How does a binder grip a surface where greasy side chains lie among long, flexible, polar ones? That is the problem posed by this site on a RelE/StbE family addiction module toxin from Parabacteroides. Its helices and a strand offer leucine, isoleucine and tryptophan to cover, while nearby charges and amides need either water or a partner.

The target's sequence: MVEIAYRLIWSRPAQKELKAIALYYKKEVSLRVAQSIIEAIQAEARRLIHMPFIGQIEPSLADDPHEYRYLISGHYKIVYHIKKDKIRINNIFDCRQDPDKLKHAIR

The starting nanobody: QLQLQESGPGLVKPSETLSLTCTVSGGSIDDISYLQSWIRQPPGKGLEWIGHIRFVIIIKYNPSLKNRVTISVDTSKNQFSLKLSSVTAADTAVYYCARAAYETGKIDSRGQGTLVTVSS

In silico complex, binder last:
């Protein structure tokens, strides 16, 4: 039996959201803090390569055909789903925001 | 197709700053999945990693060069740059810019290289 090698793919919305987070903290706090936050989010997401199902099911998206899951890094929710050998990071979302806002952002 | 092209002076005087720019076409330098890297090969020697920048803000340098090296980006021009200060003859090398996959560290694409000679 061949082991599945999962590949981590960052959607364009997730990359835009992550870039906005980086620029916000660079301006409002420091370059060092911005780097640390981005590295933490990426490190958390990279865990999925070896353990793709460790994220909790996202209840606000239960009606969607995709089985969305999430991980938490600091204040940020990393929303993803798995299809075959690919792990797609769909969005990086502030976990204190309204869940309906996430539902509309995922498209 | 993705292309990387080094540009900058081929001759630098000792104690001055070596300055190179890499122009990327066919792909974005702020893609989180990739590293934008500088490497060099001194005459008759192997490749030496200088440093990289990822996602416009995450910078790592070779510890042996850390005090003299700066890597920066200009996303509006899709360019990233190298400055190496206080150069000596030991810094004479072919300098390459390269793009590597973040997950493996393996080089996906490399420029043709540019020779920089440090000489009086």

Every structure and binding effect here is computed, not measured. Numbering runs sequentially along each chain, with no antibody scheme, and all changes are to the binder.

At the start, the binder's CDR1 loop sets Ile32 against target Trp10, Gln15 and Gln42, and pairs Asp30 with target Lys19. CDR2 lays Phe55, Ile57 and Ile58 across the helices, while Tyr102 of CDR3 rests on target Arg46.

The variant p.Asp31Ala/p.Ile32Val/p.Tyr102Ser is predicted to diminish binding. It shortens three side chains that meet target Gln15, Trp10 and Arg46. Lost surface is a plausible cause, but no reliable pose emerges to show which loss matters.

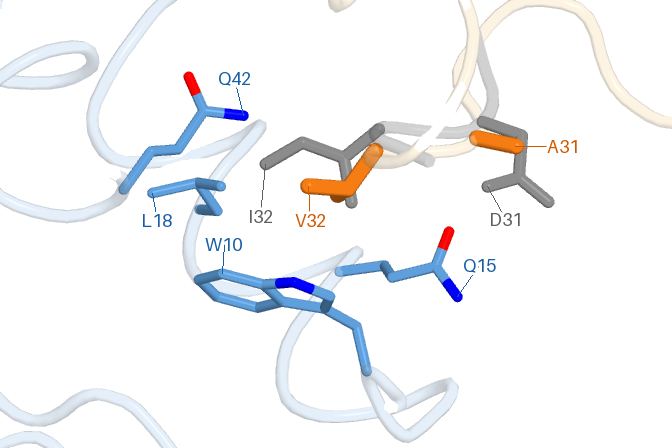
The p.Ile32Val/p.Asp31Ala changes, with old side chains gray and new ones orange, beside target Trp10, Gln15, Leu18 and Gln42 in blue. These views use one predicted model apiece and draw its polar contacts as dashes; only those that persist from model to model count as bonds in the text.

On its own, p.Ile32His is predicted to destabilize the complex severely. Isoleucine lies against target Trp10 and makes a backbone hydrogen bond to target Gln15; with histidine, the binder cannot be placed with confidence. A flat, polar ring probably fits this spot poorly.

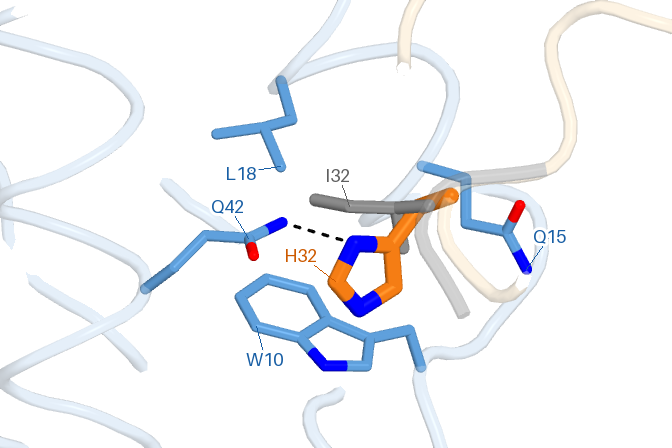
The p.Ile32His change near target Trp10, Gln15 and Leu18.

With p.Phe55Trp/p.Ile57Ser, predicted binding diminishes sharply. The original phenylalanine sits among target Leu18, Lys19 and Ile38, and the isoleucine covers target Leu31, Ala34 and Gln35. Crowding the first patch or uncovering the second could be responsible, but the new pose is too uncertain to tell.

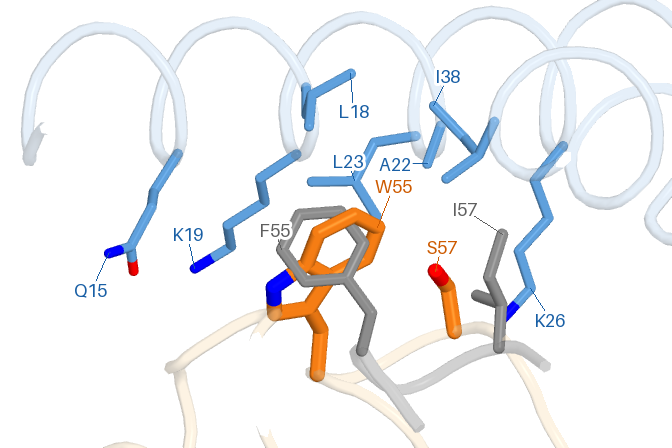
The p.Ile57Ser/p.Phe55Trp changes with target Leu18, Lys19, Ala22 and Ile38.

The pair p.Ile58Leu/p.Glu103Tyr is predicted to boost binding. In CDR3, glutamate only grazes target Leu8, Arg46 and Ile49, whereas tyrosine settles against all three and hydrogen-bonds to target Trp10. A ring with a polar tip seems well matched to this mixed patch. The new leucine adds contact with target Gln35 and may share the credit. Both changes enter the best design so far.

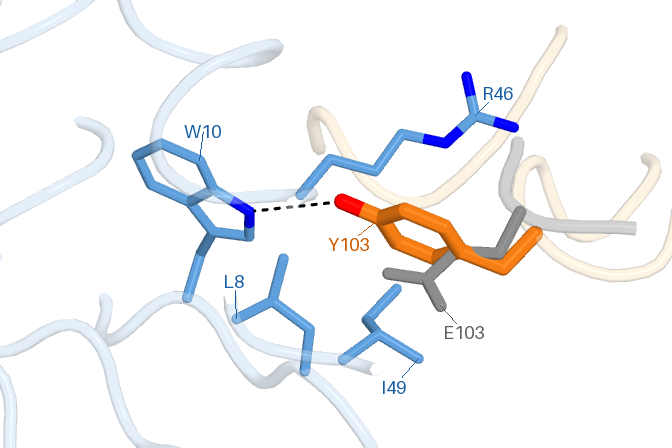
The p.Glu103Tyr change among target Leu8, Trp10, Arg46 and Ile49.

Adding p.Ile32Val/p.Ser33Asn/p.Ile57Gly is predicted to stabilize the complex further. Valine keeps hold of target Trp10 and Gln15 and gains target Leu18 and Lys19. Where serine scarcely reaches the strand, asparagine meets target Ile9 and hydrogen-bonds to the backbone of target Trp10. Glycine gives up isoleucine's helix contacts, but neighboring binder Val56 now touches target Lys19 and Leu23, perhaps because the loop bends more freely. All three changes carry forward.

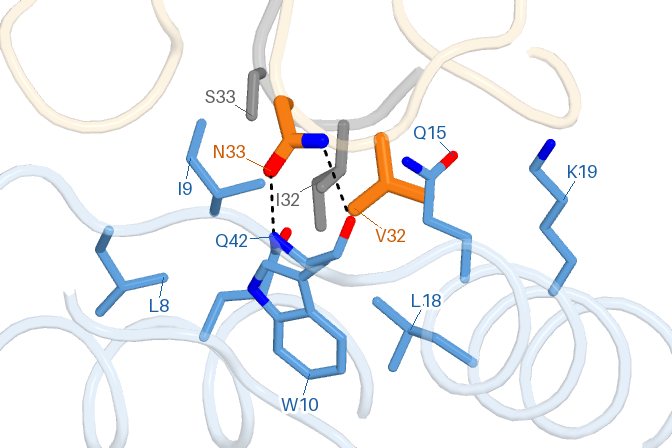
The p.Ile32Val/p.Ser33Asn changes beside target Ile9, Trp10, Gln15 and Leu18.

The variant p.Val56Trp/p.Leu58Phe is predicted to diminish binding greatly. Tryptophan trades valine's contacts for target Ala22, Leu31, Ala34 and Gln35, while phenylalanine loses target Ile38. The salt bridge from binder Lys60 to target Glu39 also goes. Two large rings may be more than CDR2 can seat.

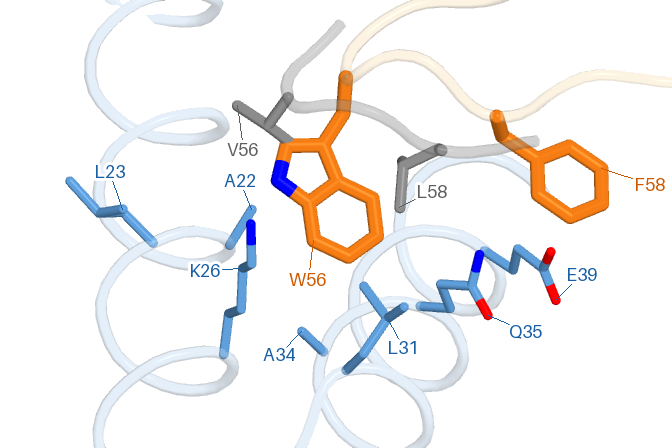
The p.Val56Trp/p.Leu58Phe changes near target Ala22, Leu31, Gln35 and Glu39.

Strong destabilization is predicted for p.Asp30Glu/p.Arg54His. Aspartate holds target Lys19 through a salt bridge and a backbone hydrogen bond, but the longer glutamate pairs with target Arg12 instead, and several neighboring CDR1 contacts vanish. Histidine retains arginine's hydrogen bond to target Gln42. That points toward a disturbed CDR1, though neither change is isolated.

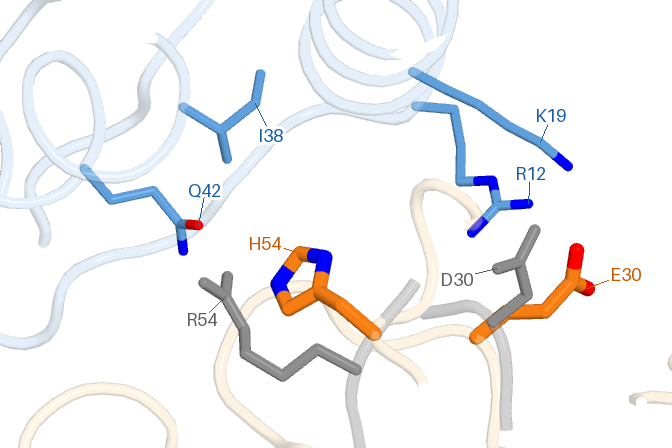
The p.Asp30Glu/p.Arg54His changes with target Arg12, Lys19 and Gln42.

The combination p.Phe55Glu/p.Gly57Met is predicted to diminish binding steeply. Glutamate gains a salt bridge to target Lys19 but abandons the ring's contacts with target Leu18 and Ile38. Methionine reaches target Lys26 and Leu31. An exposed ion pair competes with water, so it probably cannot repay the lost hydrophobic burial.

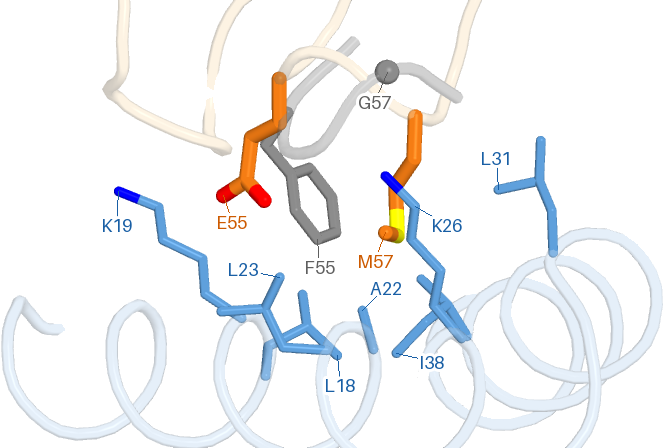
The p.Phe55Glu/p.Gly57Met changes among target Leu18, Lys19, Lys26, Leu31 and Ile38.

For p.Asn33Leu/p.Val56Tyr, the prediction is a heavily destabilized complex. Leucine's side chain cannot replace asparagine's hydrogen bond to the target strand, and tyrosine needs more room than valine occupies beside target Lys19 and Leu23. Without a trustworthy pose, both explanations remain guesses.

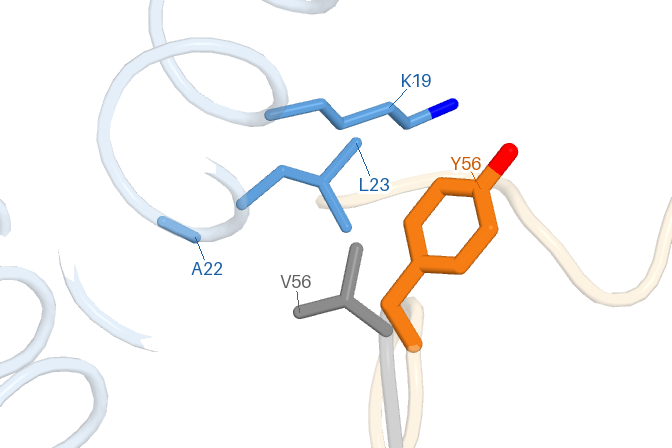
The p.Val56Tyr change, laid onto the earlier design's pose, near target Lys19, Ala22 and Leu23.

The variant p.Val56Leu/p.Ala101Asp is predicted to boost binding. Leucine leaves valine's spot to spread over target Ala22, Leu31, Ala34, Gln35 and Ile38, with a backbone hydrogen bond to that glutamine. It thus takes over the largely hydrophobic patch once covered by binder Ile57. Position 101 makes no lasting contact before or after, so leucine is the likelier contributor. The gain comes despite the loss of binder Lys60's salt bridge, and both changes stay.

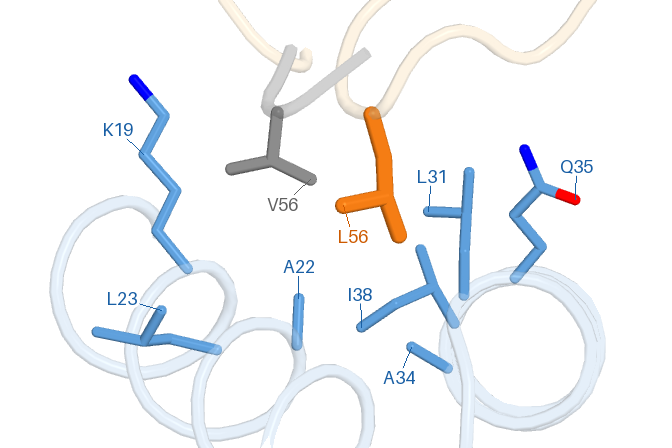
The p.Val56Leu change beside target Ala22, Leu31, Ala34, Gln35 and Ile38.

By itself, p.Arg54Tyr is predicted to stabilize the complex. Both side chains hydrogen-bond to target Gln42, and small gains and losses elsewhere do not clearly explain the result. Tyrosine may offer the same bond with less flexibility to give up. It joins the best design so far.

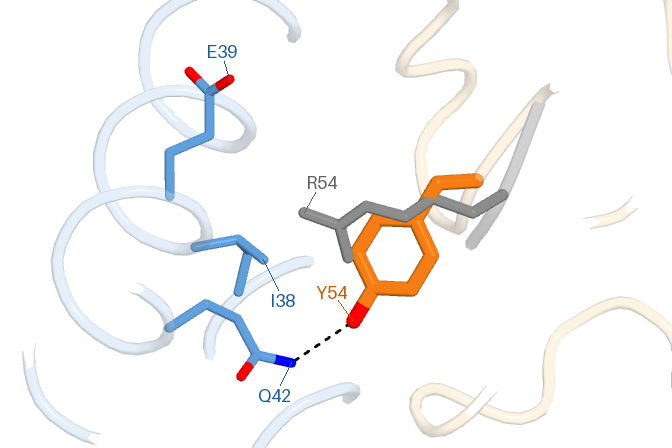
The p.Arg54Tyr change with target Ile38, Glu39 and Gln42.

Binding is predicted to diminish drastically with p.Asp30Trp/p.Leu58Lys/p.Tyr103Asp. Lysine and the new aspartate form salt bridges with target Glu39 and Arg46, respectively. However, tryptophan forfeits the bridge to target Lys19, and removing tyrosine costs contacts with target Leu8, Trp10 and Gln42. The new charge pairs apparently bring less than they displace.

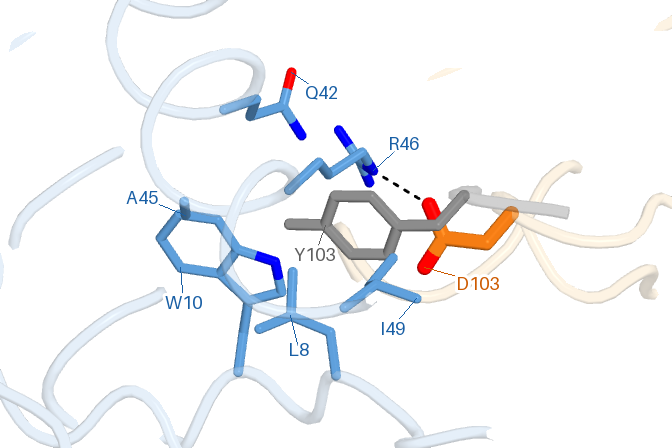
The p.Tyr103Asp change near target Leu8, Trp10, Gln42 and Arg46.

The variant p.Leu56Gly/p.Ile59Thr/p.Lys106Glu is predicted to destabilize the complex greatly. Glycine surrenders leucine's whole patch and merely brushes target Lys26. Binder positions 59 and 106 have no steady contacts in either form, so the missing leucine is the main suspect, although indirect effects are possible.

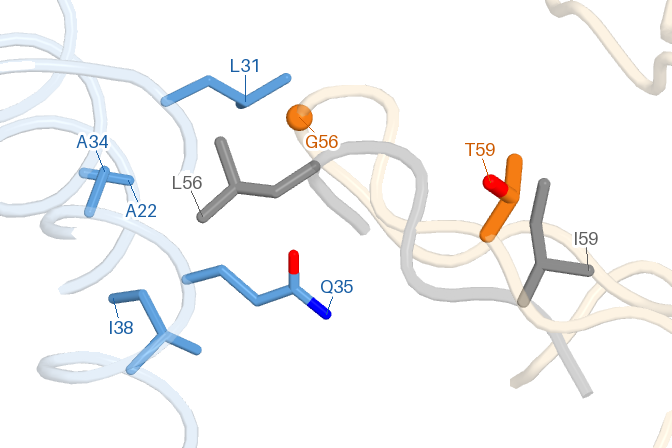
The p.Leu56Gly/p.Ile59Thr changes with target Ala22, Leu31, Ala34 and Ile38.

The single change p.Tyr103Gln is predicted to diminish binding. Glutamine still touches target Leu8, Arg46 and Ile49 and hydrogen-bonds to target Gln42, but the bond to target Trp10 disappears, and binder Leu56 loses part of its patch. Tyrosine's reach and rigid face seem to supply something a flexible amide cannot.

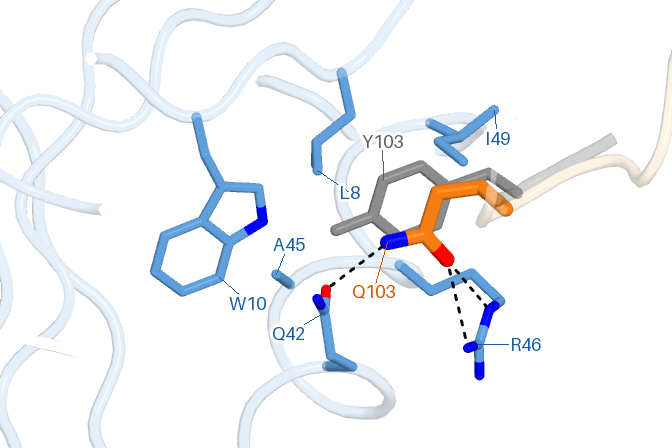
The p.Tyr103Gln change among target Leu8, Trp10, Gln42 and Arg46.

Together, p.Asp30Asn/p.Asn33Asp/p.Gly57Tyr are predicted to destabilize the complex severely. Neutral asparagine cannot form the salt bridge to target Lys19. Aspartate at 33 loses the bond to the backbone of target Trp10, perhaps because it lacks asparagine's hydrogen-bond donor. Tyrosine finds target Ala22, Leu23, Lys26 and Leu31, far more than glycine does, but the pose shifts and CDR1 sheds further contacts.

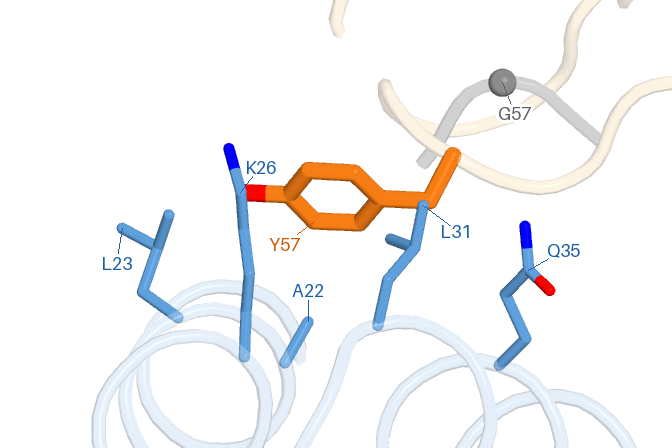
The p.Gly57Tyr change beside target Ala22, Leu23, Lys26 and Leu31.

With p.Tyr54Phe/p.Tyr103Trp, binding is predicted to diminish sharply. Phenylalanine lacks tyrosine's hydroxyl and loses the hydrogen bond to target Gln42. Tryptophan covers more of the target and bonds to the backbone of target Leu8, yet gives up the bonds to target Trp10 and Gln42. This suggests that aromatic surface alone cannot replace the two hydroxyls.

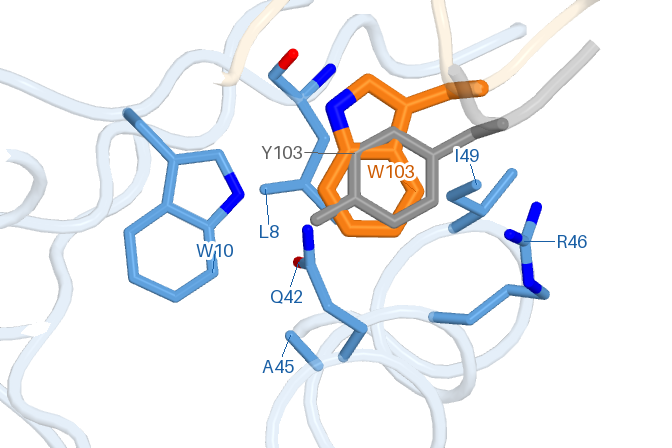
The p.Tyr103Trp change near target Leu8, Trp10, Gln42 and Ala45.

The variant p.Asp31Leu/p.Asp108Glu is predicted to destabilize the complex. Glutamate reaches target Arg7 for a salt bridge that the shorter aspartate misses. Leucine, however, drops a hydrogen bond to target Gln15, and binder Asn33 loses its bond to the strand. The CDR1 losses appear to outweigh the gain.

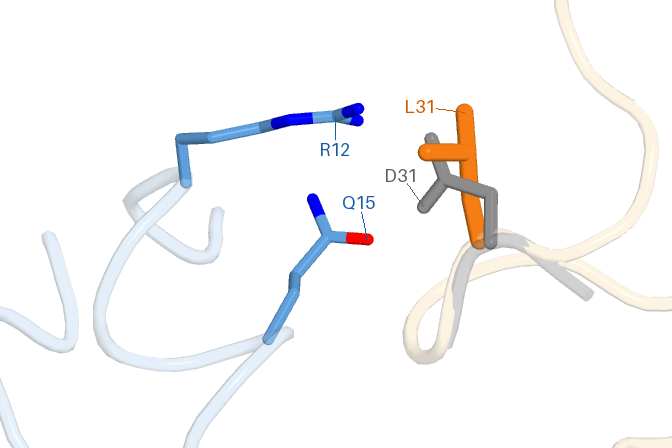
The p.Asp31Leu change with target Arg12 and Gln15.

The best design overall carries p.Ile32Val/p.Ser33Asn/p.Arg54Tyr/p.Val56Leu/p.Ile57Gly/p.Ile58Leu/p.Ala101Asp/p.Glu103Tyr. It has a confidently modelled interface and is predicted to bind far better than the starting nanobody.

Its sequence: QLQLQESGPGLVKPSETLSLTCTVSGGSIDDVNYLQSWIRQPPGKGLEWIGHIYFLGLIKYNPSLKNRVTISVDTSKNQFSLKLSSVTAADTAVYYCARADYYTGKIDSRGQGTLVTVSS

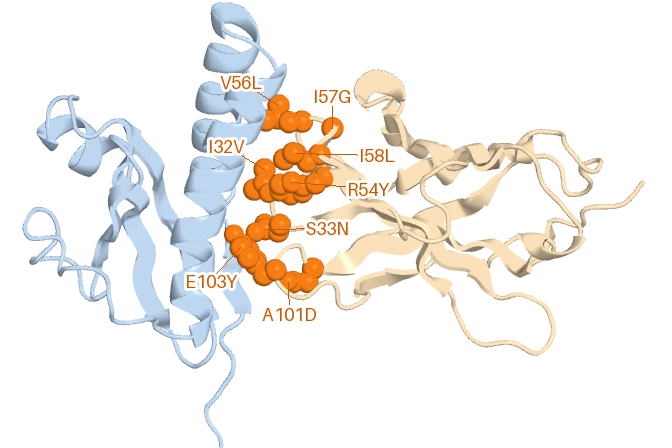
The whole final complex, with the target pale blue, the binder pale orange and side chains that differ from the start as orange spheres.

For this target, the predictions favor hydrophobic side chains of measured size, bordered by well-placed polar groups. In CDR1, that means Asp30 for target Lys19, Asp31 for target Gln15, a branched aliphatic residue at 32, and Asn33 for the strand's backbone. In CDR2, Phe55 and Leu56 cover the helices, with glycine at 57 and leucine at 58 alongside. Tyrosines at binder positions 54 and 103 both bond to target Gln42, and the latter also reaches target Trp10. Single changes support the choice of these tyrosines and the avoidance of histidine at 32; the other preferences are inferred from combinations.

The predictions argue against large rings at binder positions 56 to 58, stripping hydrophobic bulk from 55 or 56, and trading existing packing or hydrogen bonds for a new salt bridge.